Point mutations in a minibinder against a TNase-like domain

The target was a TNase-like domain-containing protein from Hyphomicrobiales.

Target sequence: MKQASFAVLAAFGLCASAQAQDASESAVPTPLAVSKSAQLLTGDTWRDGDHLFRLYGVQSCLRGTSAEEQNGNKIDCGNTSLAHLAALFDSAAVTCQPIGYALDKAVFVVCGAQLNGDTIDVGTALIATGYAFAATTANGKAVNENYLIAEINAKMKRAGLWGTTFRHPVRLLLNKRSERQHETR

Starting binder sequence: MSELMKILRQLNDIVGPDGVLPLEEAKEMRKVLKKKYKEYKKKGLSEDEMVDELVKVFYKTLKEMRK

All structures and outcomes here were computed, so each verdict reflects a prediction and not an assay.

1. R30E reversed a charge in the binder's second helix. Arg30 had formed a salt bridge with target Glu25, hydrogen-bonded to the Ala102 backbone and lain against Leu103 and Lys105. With this mutation, the binder ended up with weaker predicted binding than the baseline, then the starting design. Glu30 paired with target Lys105, which apparently could not replace the arginine's contacts, and binder Arg9 lost its salt bridge to target Asp104.

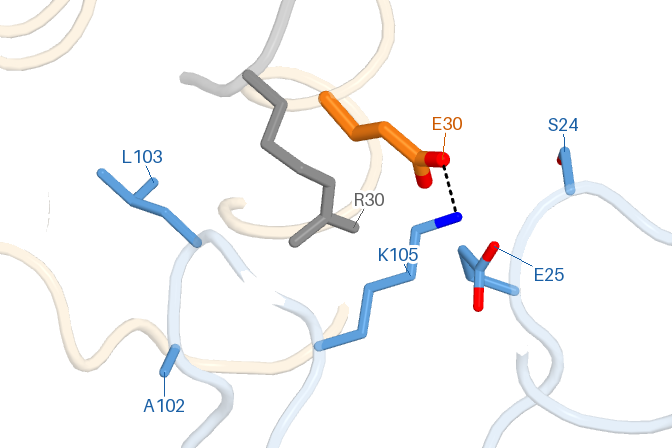
R30E beside target Glu25, Ala102, Leu103 and Lys105, with the old side chain gray, the new one orange and target residues blue. Each close-up shows one of several predicted models, with close polar atoms joined by dashes; a bond that most other predictions lack is treated as absent in the text.

2. L21N altered the loop between the binder's first two helices, where Leu21 made a backbone-to-backbone hydrogen bond with target Tyr101. Due to this mutation, the modelled interaction was severely undermined. The mutant could not be placed reliably on the target. Asparagine can make the same backbone bond, so I suspect the leucine side chain was helping to hold the loop in shape.

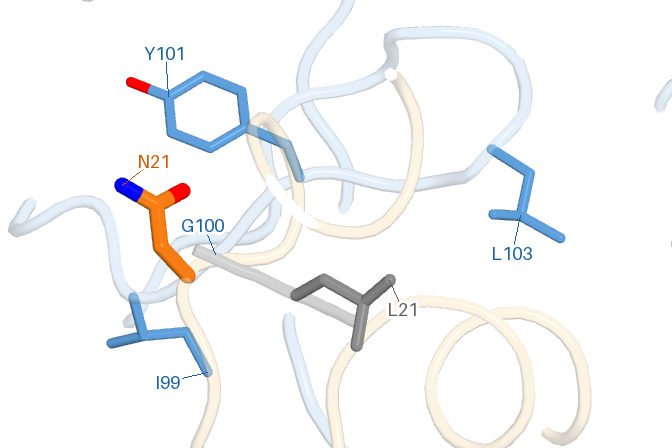
L21N, superimposed on the baseline pose, near target Ile99, Gly100, Tyr101 and Leu103.

3. R30M put a long, uncharged side chain in place of the arginine that linked target Glu25 to the stretch from Ala102 to Lys105. The mutant was predicted to bind worse than the baseline. Met30 touched only target Lys105. Length alone was evidently insufficient, probably because methionine can supply neither the salt bridge nor the hydrogen bond.

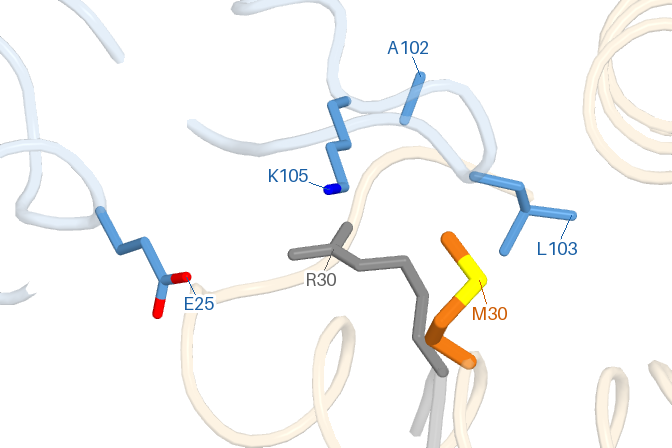
R30M with target Glu25, Ala102, Leu103 and Lys105.

4. R30K kept the positive charge with which Arg30 engaged target Glu25, but removed its guanidinium group. The effect on predicted binding was strongly detrimental. Lys30 retained the salt bridge, yet sat near the like charge of target Lys105. All three replacements had given up the target's Ala102 backbone and Leu103, suggesting that arginine's reach and hydrogen bonding mattered beyond its charge.

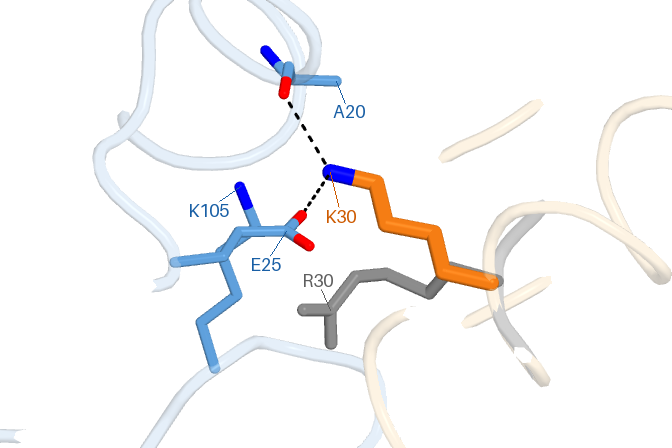
R30K near target Glu25 and Lys105, with the baseline binder superimposed on the mutant's pose.

5. I14V shortened a side chain in the binder's first helix that rested against target Arg177. The mutant showed essentially unchanged binding in the prediction, and the baseline stayed as it was. Val14 still reached Arg177, so the extra carbon of isoleucine seemed to contribute little.

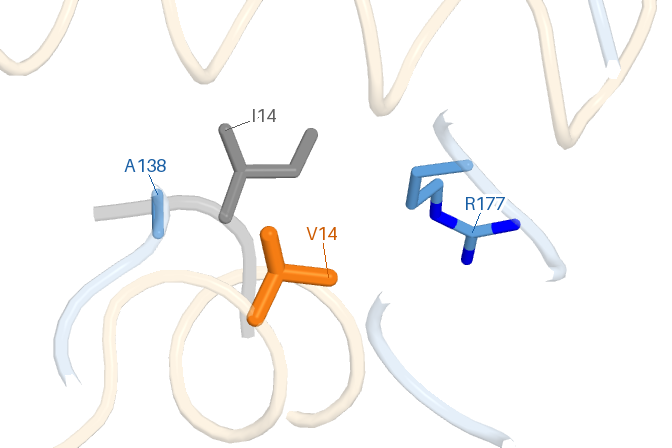
I14V with target Ala138 and Arg177.

6. D52E lengthened an acidic residue in the binder's third helix, where Asp52 had hydrogen-bonded to target Thr184. Here the binder ended up with better predicted binding, and this mutant became the baseline. Glu52 itself had no persistent target contact. However, binder Leu23 now met target Glu25, and binder Lys27 hydrogen-bonded to that residue's backbone, so the benefit may have been indirect.

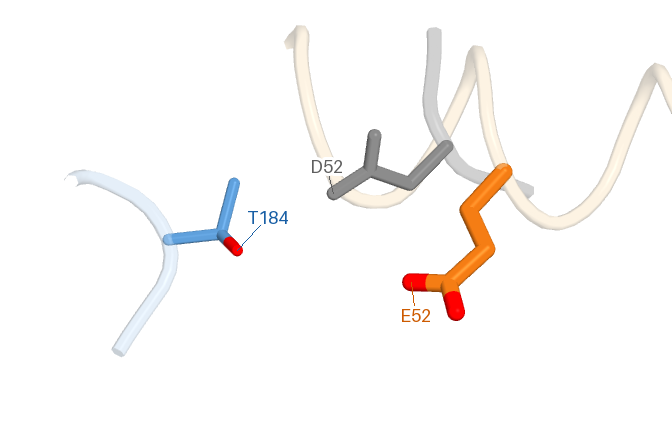
D52E with target Thr184.

7. N12Q extended an amide in the binder's first helix. Asn12 lay against target Ala102 and Leu103 and hydrogen-bonded to the backbone of Leu103 and Asp104. The modelled interaction was largely undisturbed, and the mutation was not kept. Gln12 held the Leu103 bond and reached target Phe108, perhaps offsetting losses elsewhere: binder Gln10 let go of target Arg180, and the recently gained contacts with target Glu25 disappeared.

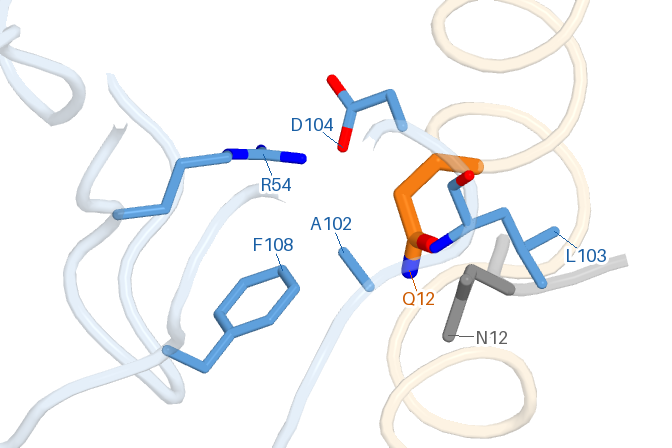
N12Q among target Arg54, Ala102, Leu103, Asp104 and Phe108.

8. V20L enlarged the binder loop residue that sat against target Tyr56, Ile99, Gly100 and Phe108. This mutant was predicted to bind better and became the baseline, carrying D52E with it. Leu20 met the same residues, but the pose shifted. Binder Pro17 gained a backbone hydrogen bond to target Tyr56 and a contact with Ala135, while binder Asn12 and Gln10 lost hydrogen bonds. Leucine probably filled this hydrophobic patch more fully.

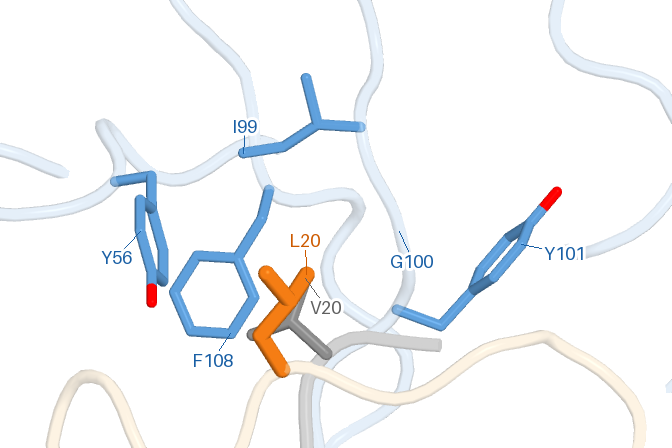
V20L against target Tyr56, Ile99, Gly100, Tyr101 and Phe108.

9. D13S removed a negative charge from the binder's first helix, where Asp13 formed a salt bridge with target Arg54. The computed effect on binding was highly unfavorable. Ser13 merely grazed target Leu173. Binder Asn12 regained its hold on target Ala102 and Leu103, but binder Ile14 left target Arg177 and binder Pro17 lost its bond to Tyr56. The salt bridge had probably helped position this end of the helix.

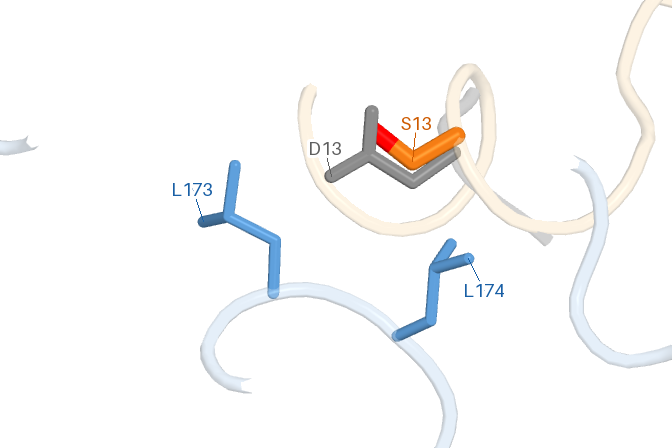
D13S near target Leu173 and Leu174, with the baseline binder superimposed on the mutant's pose.

10. N12D introduced a charge at binder Asn12, which in this baseline only brushed target Arg54, Ala102, Leu103, Asp104 and Phe108. The mutant showed about the same predicted binding and was not carried forward. Asp12 settled against the target's Ala102 to Asp104 stretch and hydrogen-bonded to its backbone. Repulsion from the nearby Asp104 carboxylate may have cancelled that gain.

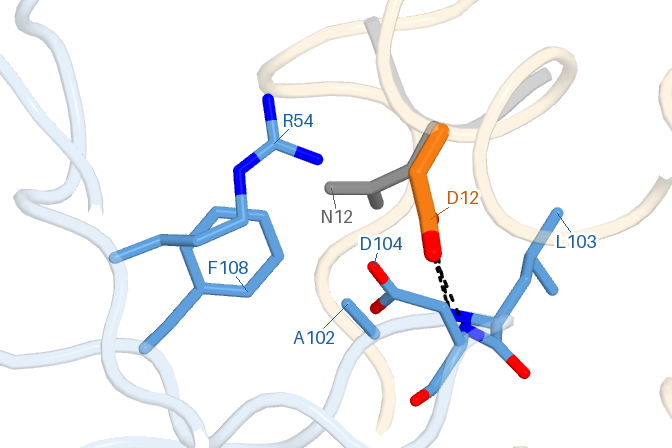
N12D with target Arg54, Ala102, Leu103, Asp104 and Phe108.

11. L20W placed a large aromatic ring where binder Leu20 contacted target Tyr56, Ile99, Gly100 and Phe108. The binder ended up far worse off in predicted binding. Trp20 kept Tyr56 and Phe108 but lost Ile99 and Gly100, and binder Pro17 came away from Tyr56. The indole was probably too bulky to sit as leucine had, displacing the neighboring loop.

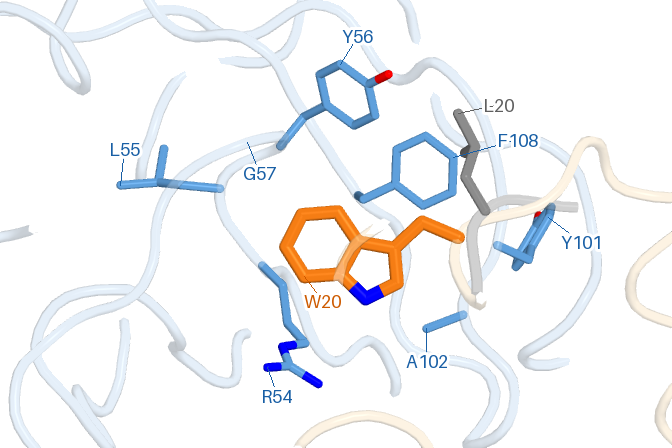
L20W near target Arg54, Tyr56, Tyr101, Ala102 and Phe108.

12. L20P put proline on the same target patch, in place of the binder's leucine. As a result, the modelled interaction was badly weakened. Pro20 touched the same residues as Leu20, so its partners alone did not explain the drop. The pose shifted, and binder Pro17 and Leu8 lost contact with target Tyr56 and Asp104, respectively. Proline's constrained backbone may have distorted the loop.

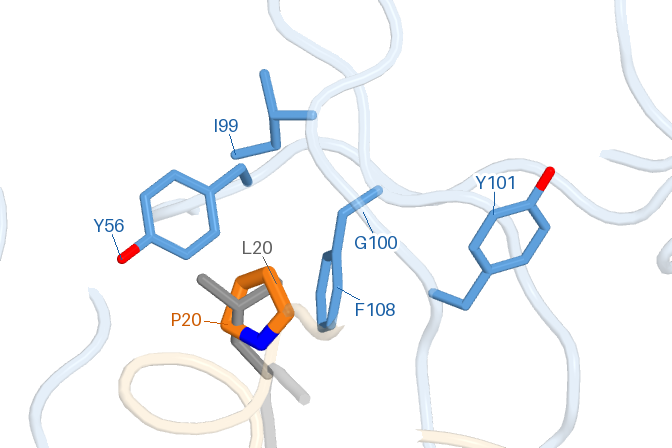
L20P against target Tyr56, Ile99, Gly100, Tyr101 and Phe108.

13. I14Y swapped binder Ile14, still resting on target Arg177, for an aromatic residue. The mutant was expected to bind about as well as the baseline and was not kept. Tyr14 lay against the same arginine. Since valine had also been tolerated, this site appeared to place little constraint on size.

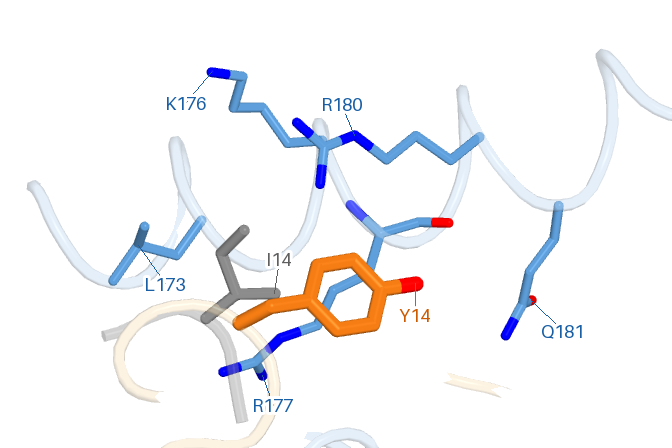
I14Y near target Leu173, Lys176, Arg177, Arg180 and Gln181.

14. L33M changed a residue in the binder's second helix that contacted target Leu103. The effect on predicted binding was neutral, leaving the baseline in place. Met33 only skimmed Leu103, while binder Arg9 stopped leaning on target Asp104 and binder Pro17 lost its bond to Tyr56. A flexible hydrophobic side chain seemed adequate even with looser contact.

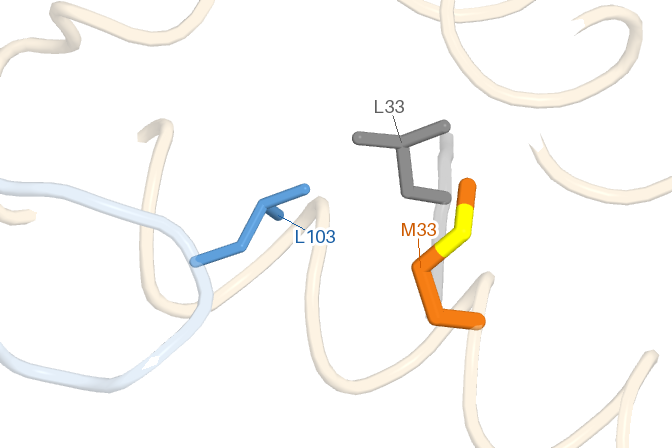
L33M beside target Leu103.

15. N12Q was made again, now on the baseline containing Leu20, where binder Asn12 made only glancing contact with the target around Ala102. The mutant showed improved predicted binding and became the baseline. Gln12 lay against target Arg54, Ala102, Asp104 and Phe108 and hydrogen-bonded to the Leu103 backbone, although binder Leu8 and Arg9 lost their contacts with Asp104. Before V20L, asparagine had already reached this backbone. After the pose shifted, glutamine's extra length probably restored the link without aspartate's charge.

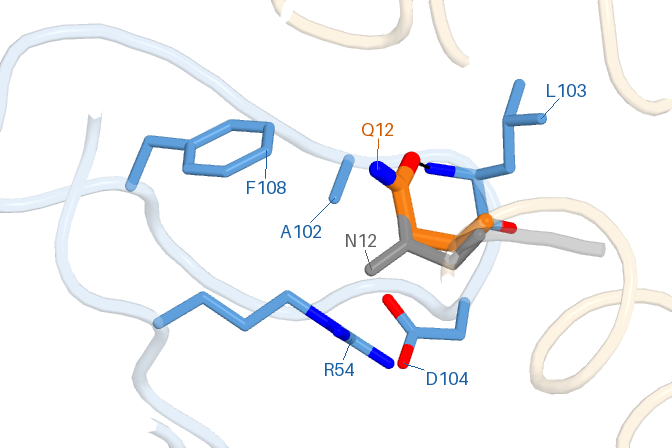
N12Q with target Arg54, Ala102, Leu103, Asp104 and Phe108.

16. L11M replaced another binder leucine touching target Leu103, this one in the first helix. Modelled binding came out much as before, and the mutation was dropped. Met11 maintained the contact, though binder Arg30 and Leu33 lost theirs with Leu103. Methionine apparently served as a comparable hydrophobic partner without adding anything.

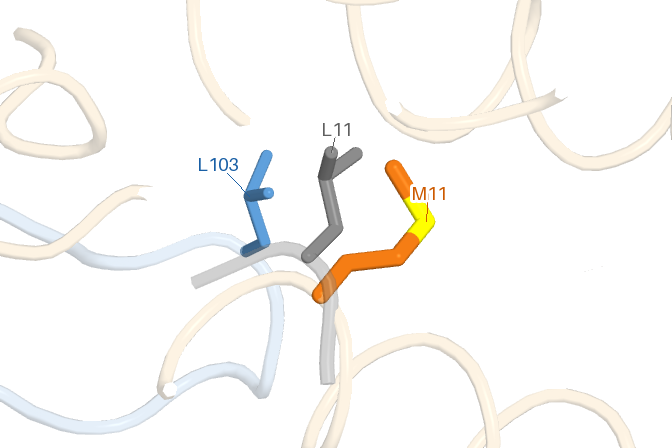
L11M beside target Leu103.

17. D18E lengthened an acidic residue in the binder's loop. Asp18 rested on target Thr137 and hydrogen-bonded to the Ala138 backbone. The computed interaction was undisturbed, and the baseline was retained. Glu18 preserved both interactions, suggesting that either carboxylate could serve, while binder Tyr59 lost contact with Ala138 at no evident cost.

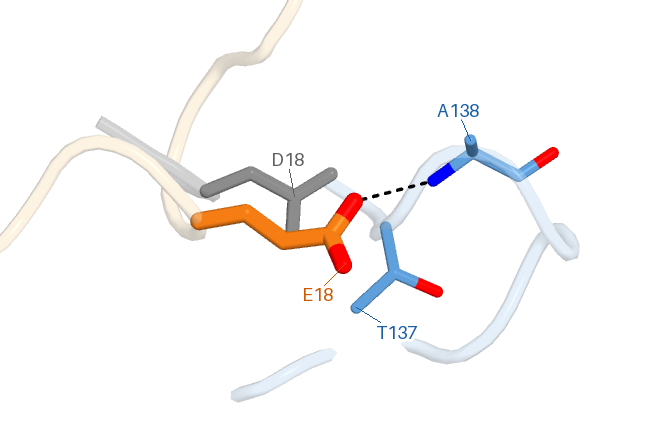
D18E with target Thr137 and Ala138.

18. L33H put an imidazole where binder Leu33 met target Leu103. This mutant was predicted to bind far worse and was not kept. No dependable binding pose emerged. Methionine had been tolerated while hardly touching Leu103, so losing that contact was unlikely to be the whole cause. A polar ring may instead have disrupted the binder's own hydrophobic packing.

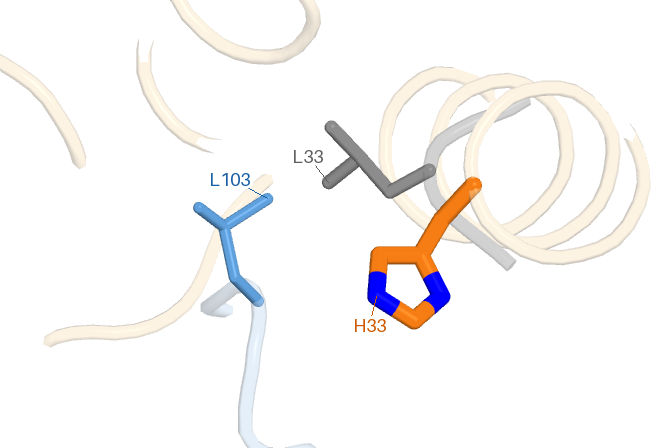
L33H, superimposed on the baseline pose, beside target Leu103.

The best design combined D52E, V20L and N12Q. Its predicted binding was far better than that of the starting design, and its interface was modelled with confidence.

Final binder sequence: MSELMKILRQLQDIVGPDGLLPLEEAKEMRKVLKKKYKEYKKKGLSEDEMVEELVKVFYKTLKEMRK

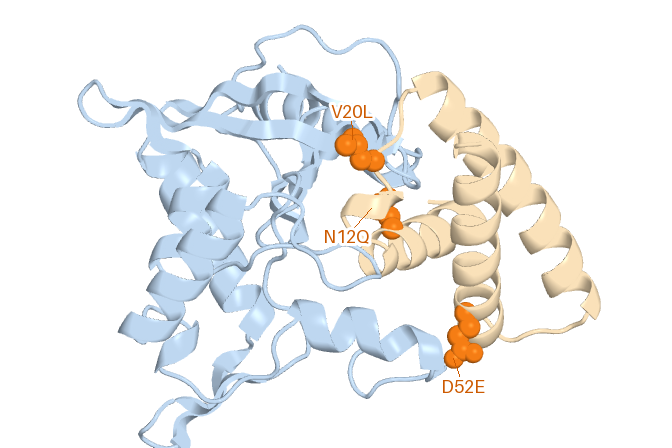
The final complex, with the target pale blue, the binder pale orange and the side chains that differ from the start as orange spheres.

Taken together, the predictions favored a binder that gripped the target's Ile99 to Lys105 segment from several sides. In the binder's loop, leucine at position 20 best suited the patch formed by target Tyr56, Ile99, Gly100 and Phe108, and Leu21 held a backbone bond to target Tyr101. Target Leu103 was surrounded by binder Leu11, Met29, Leu33 and Phe58. Methionine was acceptable at positions 11 and 33.

The favored polar residues were arginine at binder position 30, reaching both target Glu25 and the Ala102 backbone, and aspartate at 13, opposite target Arg54. Glutamine at 12 helped only once Leu20 was present. Glutamate was preferred at 52, although it lay against target Arg180 only in the final model and the reason for its benefit remained uncertain. Binder position 14 accepted smaller or aromatic side chains, and position 18 took either acid.

The predictions argued against tryptophan or proline at binder position 20, asparagine at 21, histidine at 33, serine at 13 and every tested replacement for Arg30, even lysine.